How does a small helical protein hold on to a surface where greasy side chains lie right beside charged ones? This site on a bacterial limonene-1,2-epoxide hydrolase domain-containing protein posed that problem: its phenylalanines and methionines favor burial, while its lysines need water or a polar partner.

The target had this sequence: MSTENEQLVTDFCNAWSRKDVDEILSYLAEDCFYHNIPMKPCVGHDQIRKFIEPFLKGAQSASFDIIHTASSSHVVMNERVDYFVMGDKNLALPVMGVFEIQDGKIAAWRDYFDMATFNQQMA

The starting design was a 64-residue minibinder: GFDDMSPEEKQKVQDEIEDIMRDDLRETAEKGPTPPVNNEFQFFALIHMALFGNKAFAKFLKSV

Predicted starting complex, target first:
């Protein structure tokens, strides 16, 4: 059901506030394709951990605040703002996320956002 | 949070971020000319500066 897929993605996003890398990875398929669109993709738990773990350990707080969720077939899309506090910087990044669900796991995760906004907020 | 980390834990985070940037620079050099903008390097460079300050980043740049 699309509602189950939407809840899975909502639970995944909420897990980021707990900053537990193992919990976050537990939502992702072992070969998950993770792509922050302005950057290079990461494939599989090892590459994804290498990307997210130092970022999350550096953050004082994290929150993926969902504004809207929609789904069709095996795909969930959400509009959200990703909040992070890092040192004296405060990131509030508008993101459109696309999630492909397979066998109760996120098999692909694409985040669309403006890289210039990230650069300006972190300068 | 990060501020509560020991100096050893903070150093491990710094090393991990620097390894990512070093690997990205190597991959870019191996695959052809450096693009005009390297968003992955920029992403981690800004995080490095936010966490460890501009002097630490300048030191890293001298090391590559």
């Amino acid at each position: 059901m699309s509602t189950e897929n939407e809840q899975l993605v909502t639970d995944f996003c909420n897990a980021w506030s707990r900053k537990d890398v193992d919990e976050i990875l537990s939502y992702l398929a072992e070969d998950c394709f993770y792509h922050n669109i302005p950057m290079k993709p990461c494939v599989g738990h090892d590459q994804i951990r290498k990307f997210i773990e130092p970022f999350l350990k550096g953050a004082q707080s994290a929150s993926f605040d969902i504004i809207h969720t929609a789904s069709s077939s095996h795909v969930v899309m959400n509009e959200r703002v990703d909040y992070f506090v890092m040192g004296d910087k405060n990131l509030a990044l508008p993101v459109m996320g696309v999630f492909e669900i397979q066998d109760g796991k996120i098999a692909a995760w694409r985040d669309y956002f403006d890289m210039a906004t990230f650069n300006q907020q972190m300068a | 949070g990060f501020d509560d980390m020991s100096p050893e834990e903070k150093q491990k985070v710094q090393d991990e971020i620097e390894d990512i940037m070093r690997d990205d620079l190597r991959e870019t050099a191996e695959k052809g000319p450096t693009p005009p903008v390297n968003n992955e390097f920029q992403f981690f460079a800004l995080i490095h500066m936010a966490l460890f300050g501009n002097k630490a980043f300048a030191k890293f740049l001298k090391s590559v």

Every structure and every effect on binding was computed, not measured. Each mutant was built on the current lead, at first the starting design, and ranked against it.

We begin in the binder's first helix with E16W, which ranked about level with the start. The glutamate had rested on target P54, close to the like charge of target E53. Tryptophan kept the proline contact and removed that pairing, to no evident benefit, so it was not kept.

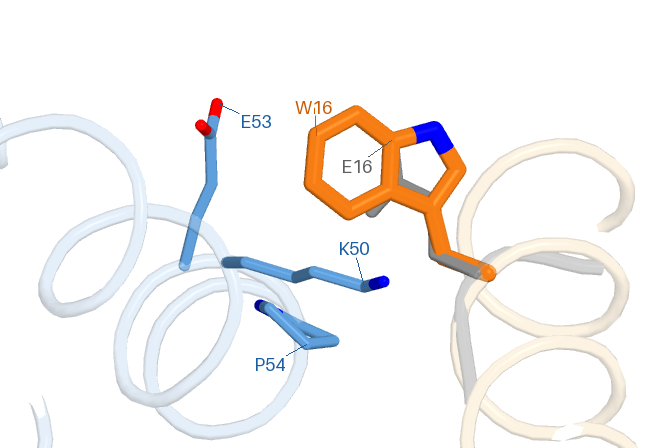
E16W beside target K50, E53 and P54, with the old side chain gray, the new one orange and target residues blue. These views use one predicted model apiece and draw its polar contacts as dashes; the text counts only contacts that most of the models share.

The next mutant combined E40Y and L46H in the second helix, and it ranked higher. Binder E40 had touched target M39 and K40 and hydrogen-bonded to the K40 backbone, whereas tyrosine lay against target K40 and F51. Histidine kept the leucine's contacts with target F118, N119 and M122 and added a hydrogen bond to N119. Elsewhere, binder E16 formed a salt bridge with target K57. Neither mutation could be credited alone, and both entered the current lead.

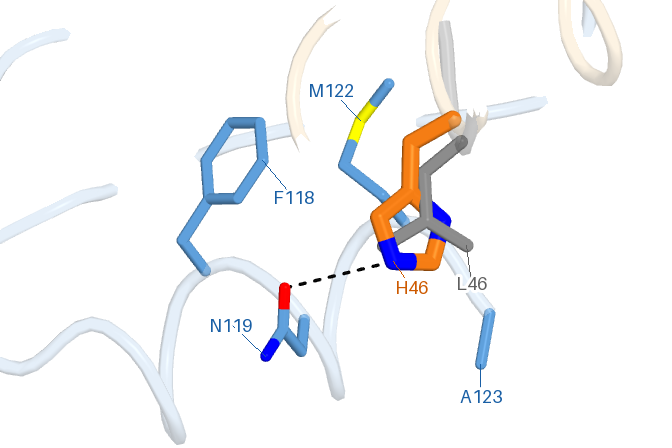
L46H among target F118, N119, M122 and A123.

Y40D with H46L left the ranking essentially unchanged. Aspartate made the contacts of the original glutamate, and leucine gave up the hydrogen bond to target N119. Apparently neither the tyrosine nor the histidine was indispensable, although both stayed in the current lead.

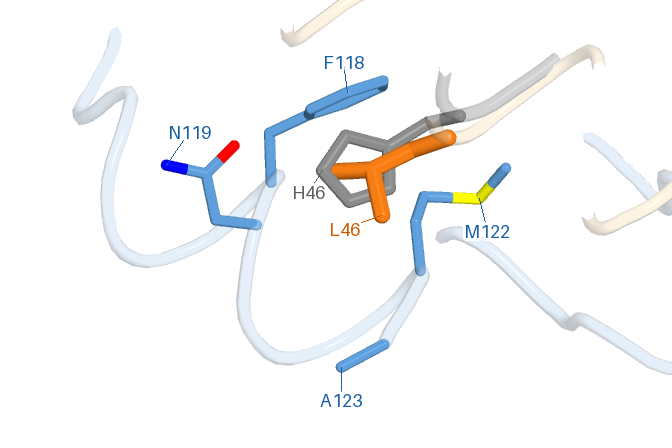
H46L with target F118, N119, M122 and A123.

In the binder's opening loop, F2H also ranked about the same. Phenylalanine had leaned on target G58, which histidine only grazed, and binder E16 lost its salt bridge. Those contacts seemed to count for little, and the current lead stood.

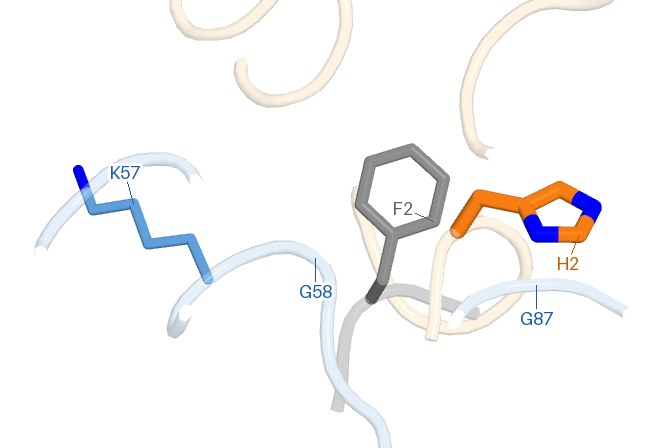
F2H near target K57, G58 and G87.

Pairing G1Y in that loop with N39M in the second helix lowered the rank. Where glycine had brushed target K19, tyrosine settled on target Q60. Methionine touched target P38, M39 and M115 but lacked the asparagine's hydrogen bond to the P38 backbone. That loss was a plausible cause, though the pair left the blame unresolved.

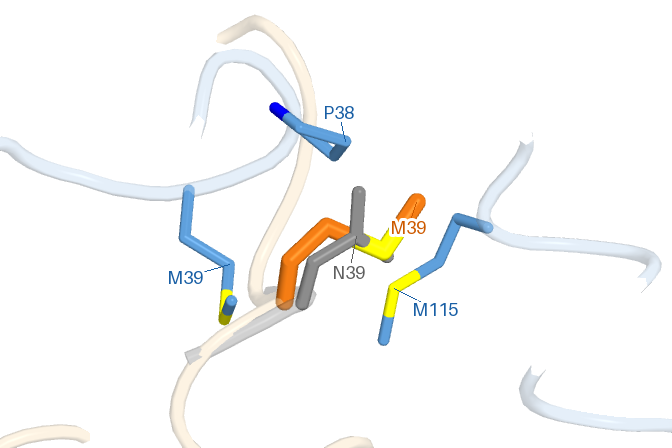
N39M alongside target P38, M39 and M115.

Then came F44W, in the second helix, which ranked far higher. Phenylalanine had covered target F51 and P54, and the larger indole reached F55 as well, probably burying this hydrophobic patch more fully. The backbone of binder F2 and D3 also gained hydrogen bonds to target Q60, while binder H46 lost its bond to target N119. This mutant became the current lead.

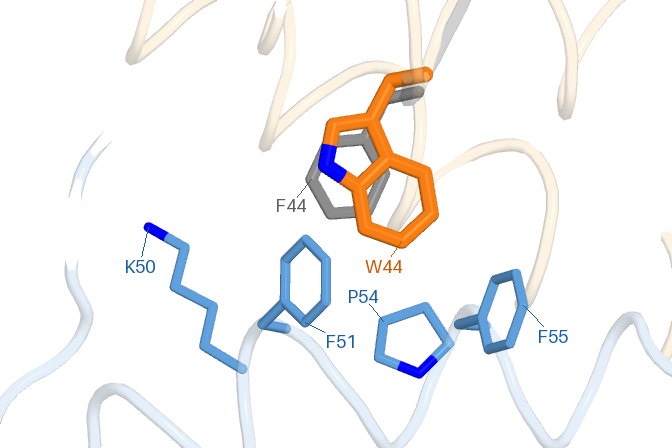
F44W against target K50, F51, P54 and F55.

Next door, F43D ranked far lower. The phenylalanine had nestled among target M39, F51, F55 and F118. The mutant could not be placed reliably on the target, so its contacts were unknown, but a short, charged side chain would be expected to suit such oily surroundings poorly.

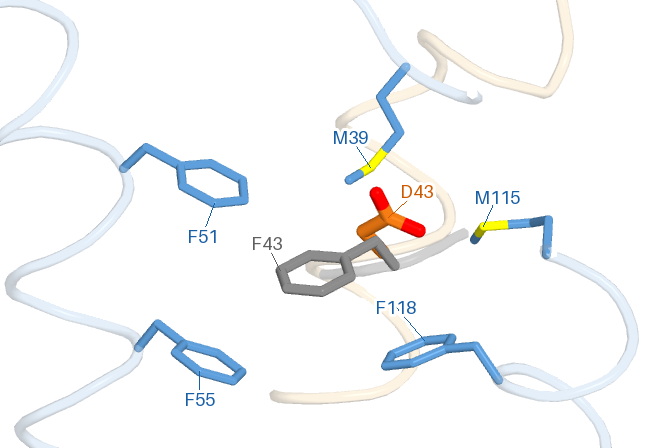
F43D, overlaid on the earlier design's pose, with target M39, F51, F55, M115 and F118.

Farther along that helix, A50G ranked lower. Alanine's methyl group had sat against target M86, whereas glycine only skimmed the target from M86 to K89, and binder H46 lost touch with target F118. The cost may have come from thinner packing or from glycine's tendency to loosen a helix.

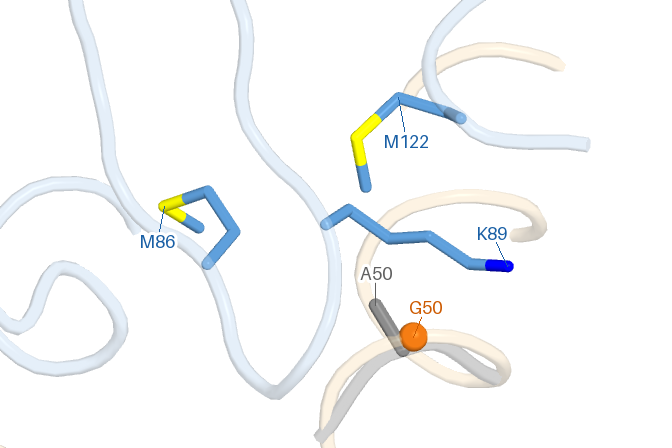
A50G facing target M86, K89 and M122.

With W44R, the design ranked far below the current lead. Arginine made a hydrogen bond to the backbone of target K50 but abandoned the tryptophan's packing against target F51, P54 and F55. A polar bond was apparently poor compensation for uncovering those rings.

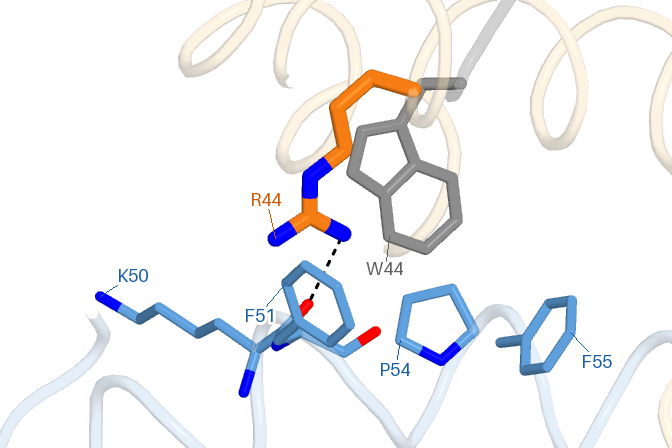
W44R with target K50, F51, P54 and F55.

The Y40W mutant ranked lower. Tryptophan met the same target residues as tyrosine, M39, K40 and F51, while binder I20 slipped away from target P54. The contacts offered no clear explanation.

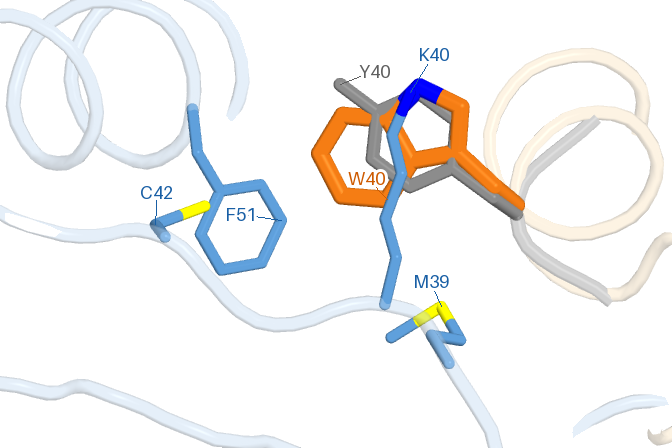
Y40W beside target M39, K40, C42 and F51.

W44S ranked far lower, and no trustworthy arrangement of the complex emerged. Serine is too small and polar to span target F51, P54 and F55 as tryptophan had. Taken with phenylalanine and arginine, it suggested that this position rewarded a broad aromatic face.

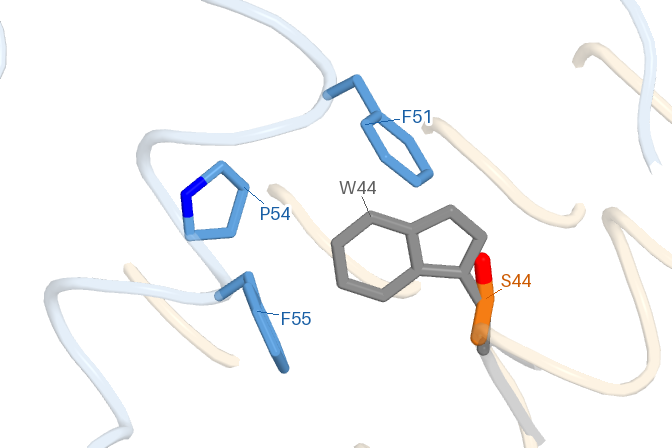
W44S with target F51, P54 and F55.

Making I47Y and A50I together in the second helix gave a lower rank. Binder I47 had contacted target F55 and M86; tyrosine added target G58 and M122, plus hydrogen bonds to the backbone of target F55 and A59. Binder I50 reached beyond target M86 to K89 and M122. Meanwhile, the binder's opening loop let go of target Q60. Perhaps the added bulk shifted the binder, but neither mutation was tested alone.

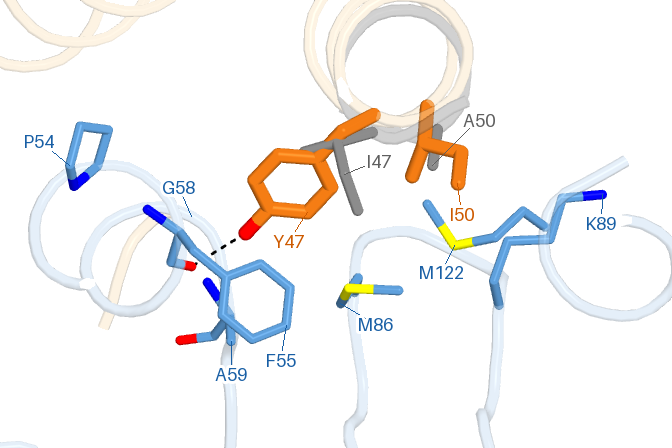
I47Y and A50I among target F55, G58, A59, M86, K89 and M122.

D4S in the opening loop, combined with A50H, ranked far lower. Aspartate had hardly reached target Q60, and serine found no lasting partner. Histidine went well beyond alanine's footprint, hydrogen-bonding to the backbone of target M86 and pressing on target G87, D88, K89 and M122. The loop's backbone bonds to target Q60 disappeared again. Crowding at binder position 50 was a reasonable suspect, although D4S could have contributed.

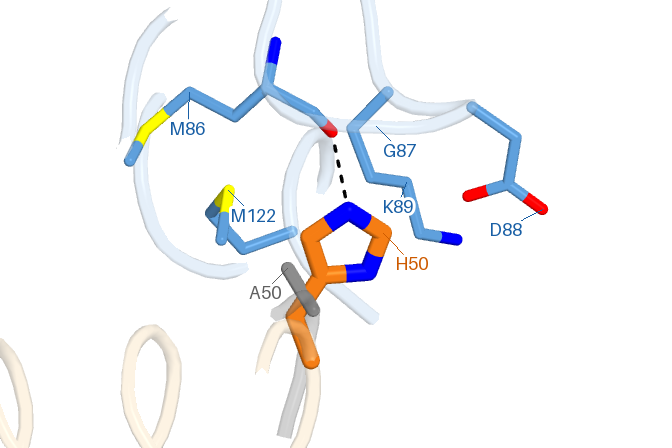
A50H with target M86, G87, D88, K89 and M122.

The mutant carrying F2Y and F43I ranked far below the current lead. Tyrosine stayed on target G58, but the loop's backbone bonds to target Q60 were lost. Isoleucine kept target M39 and F118 and picked up M115, while losing F51 and F55.

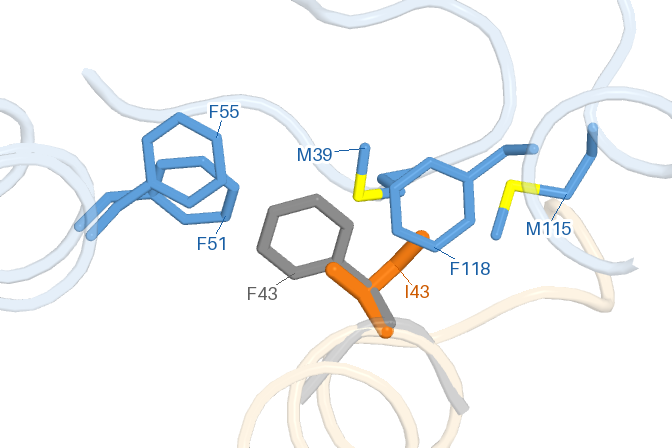
F43I in the double mutant, with target M39, F51, F55, M115 and F118.

F43I alone likewise ranked far lower, so this mutation was sufficient for a large drop. Once more, the side chain lost target F51 and F55. Hydrophobicity by itself seemed inadequate here, probably because branched isoleucine lacks the reach and flat face of a phenyl ring.

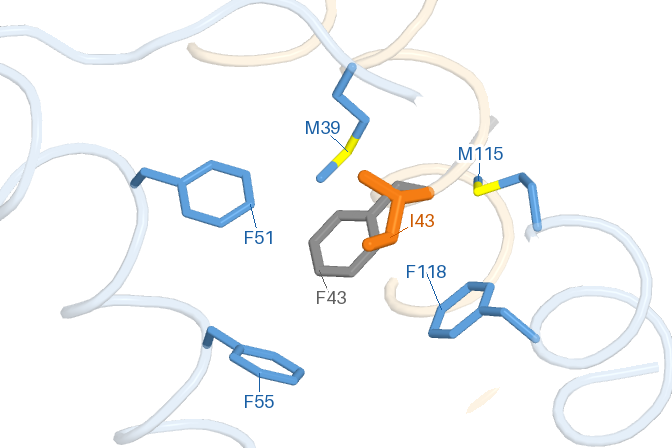
F43I alone, with target M39, F51, F55, M115 and F118.

For N39V, the result was a lower rank. Like methionine before it, valine lay against target P38, M39 and M115 without the asparagine's hydrogen bond to the P38 backbone. Both mutants fitted the idea that this bond was worth more than extra nonpolar contact.

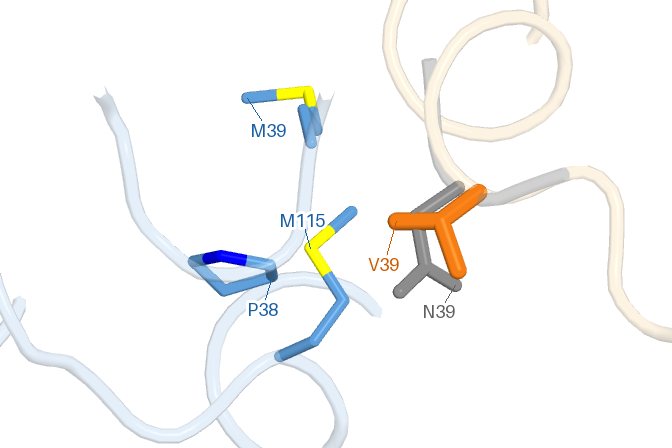
N39V next to target P38, M39 and M115.

Early in the second helix, P36E ranked far higher. Proline had made no persistent contact with the target, whereas glutamate rested on target M39. No new salt bridge appeared, and the added packing hardly explained so large a gain. A less constrained backbone or general attraction to the target's lysines may have helped. The mutation joined the current lead.

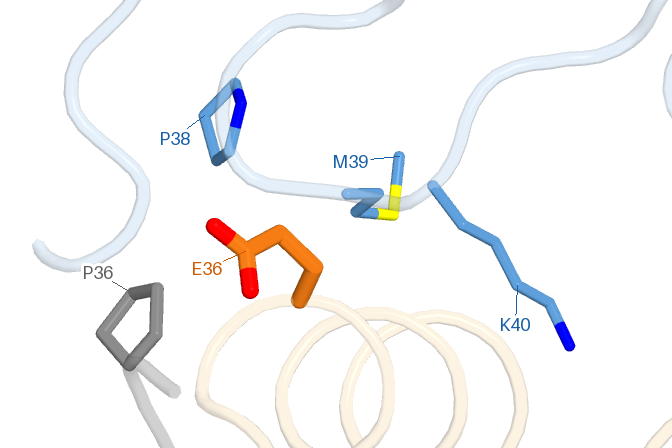
P36E, with the previous binder overlaid on the new pose, near target P38, M39 and K40.

Back in the opening loop, M5L ranked on a par with the current lead and was not adopted. Methionine had lain along target K57, which leucine scarcely met. Binder E16 lost its salt bridge to that lysine, while binder F2 gained a backbone hydrogen bond with target A59. This edge of the interface appeared adaptable.

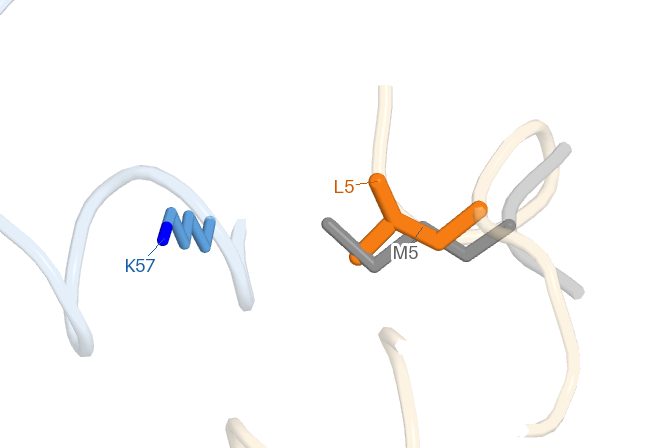
M5L beside target K57.

L51S, in the second helix, ranked lower. Leucine had covered target G58 and M86, but serine made only glancing contact with them, and the opening loop came away from target Q60. The likely cost was lost nonpolar burial.

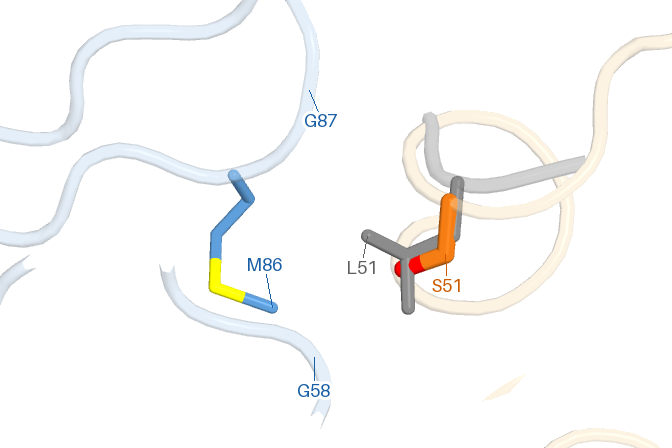
L51S near target G58, M86 and G87.

The best design overall was therefore the one carrying P36E, E40Y, F44W and L46H. It ranked far higher than the start, and its interface was predicted with confidence.

Its sequence was: GFDDMSPEEKQKVQDEIEDIMRDDLRETAEKGPTPEVNNYFQFWAHIHMALFGNKAFAKFLKSV

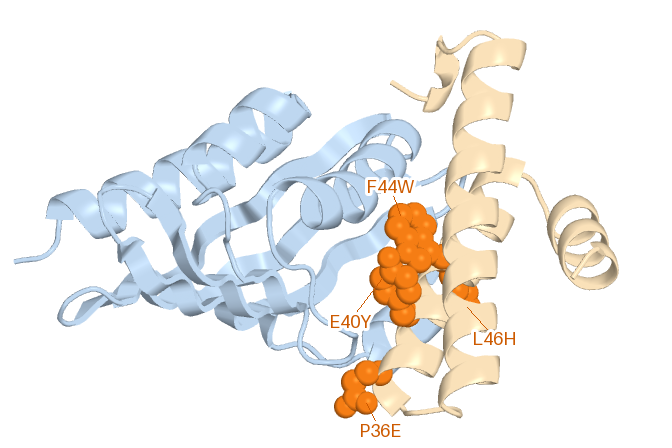
The whole final complex, with the target pale blue, the binder pale orange and the side chains that differ from the start as orange spheres.

So what did this target want? The predictions favored a helix presenting aromatic rings to target F51 and F55, with phenylalanine at binder position 43 and tryptophan at 44. Around that core, they favored glutamate over proline at binder position 36, a hydrogen-bonding asparagine at 39, a small alanine at 50 and a nonpolar leucine at 51, with isoleucine retained at 47. Tyrosine at binder position 40 and histidine at 46 served well, though aspartate and leucine together did about equally. Binder D23 paired with target K50, and binder D24 and E27 with target K40, but these salt bridges went untested. Binder positions 2, 5 and 16 each tolerated a substitution.

The predictions argued against giving up the ring at binder position 43 or 44, making 39 nonpolar, placing tryptophan at 40, or trimming 50 or 51. On the less certain evidence of double mutants, they also disfavored extra bulk at 47 and 50, even where it brought more contacts.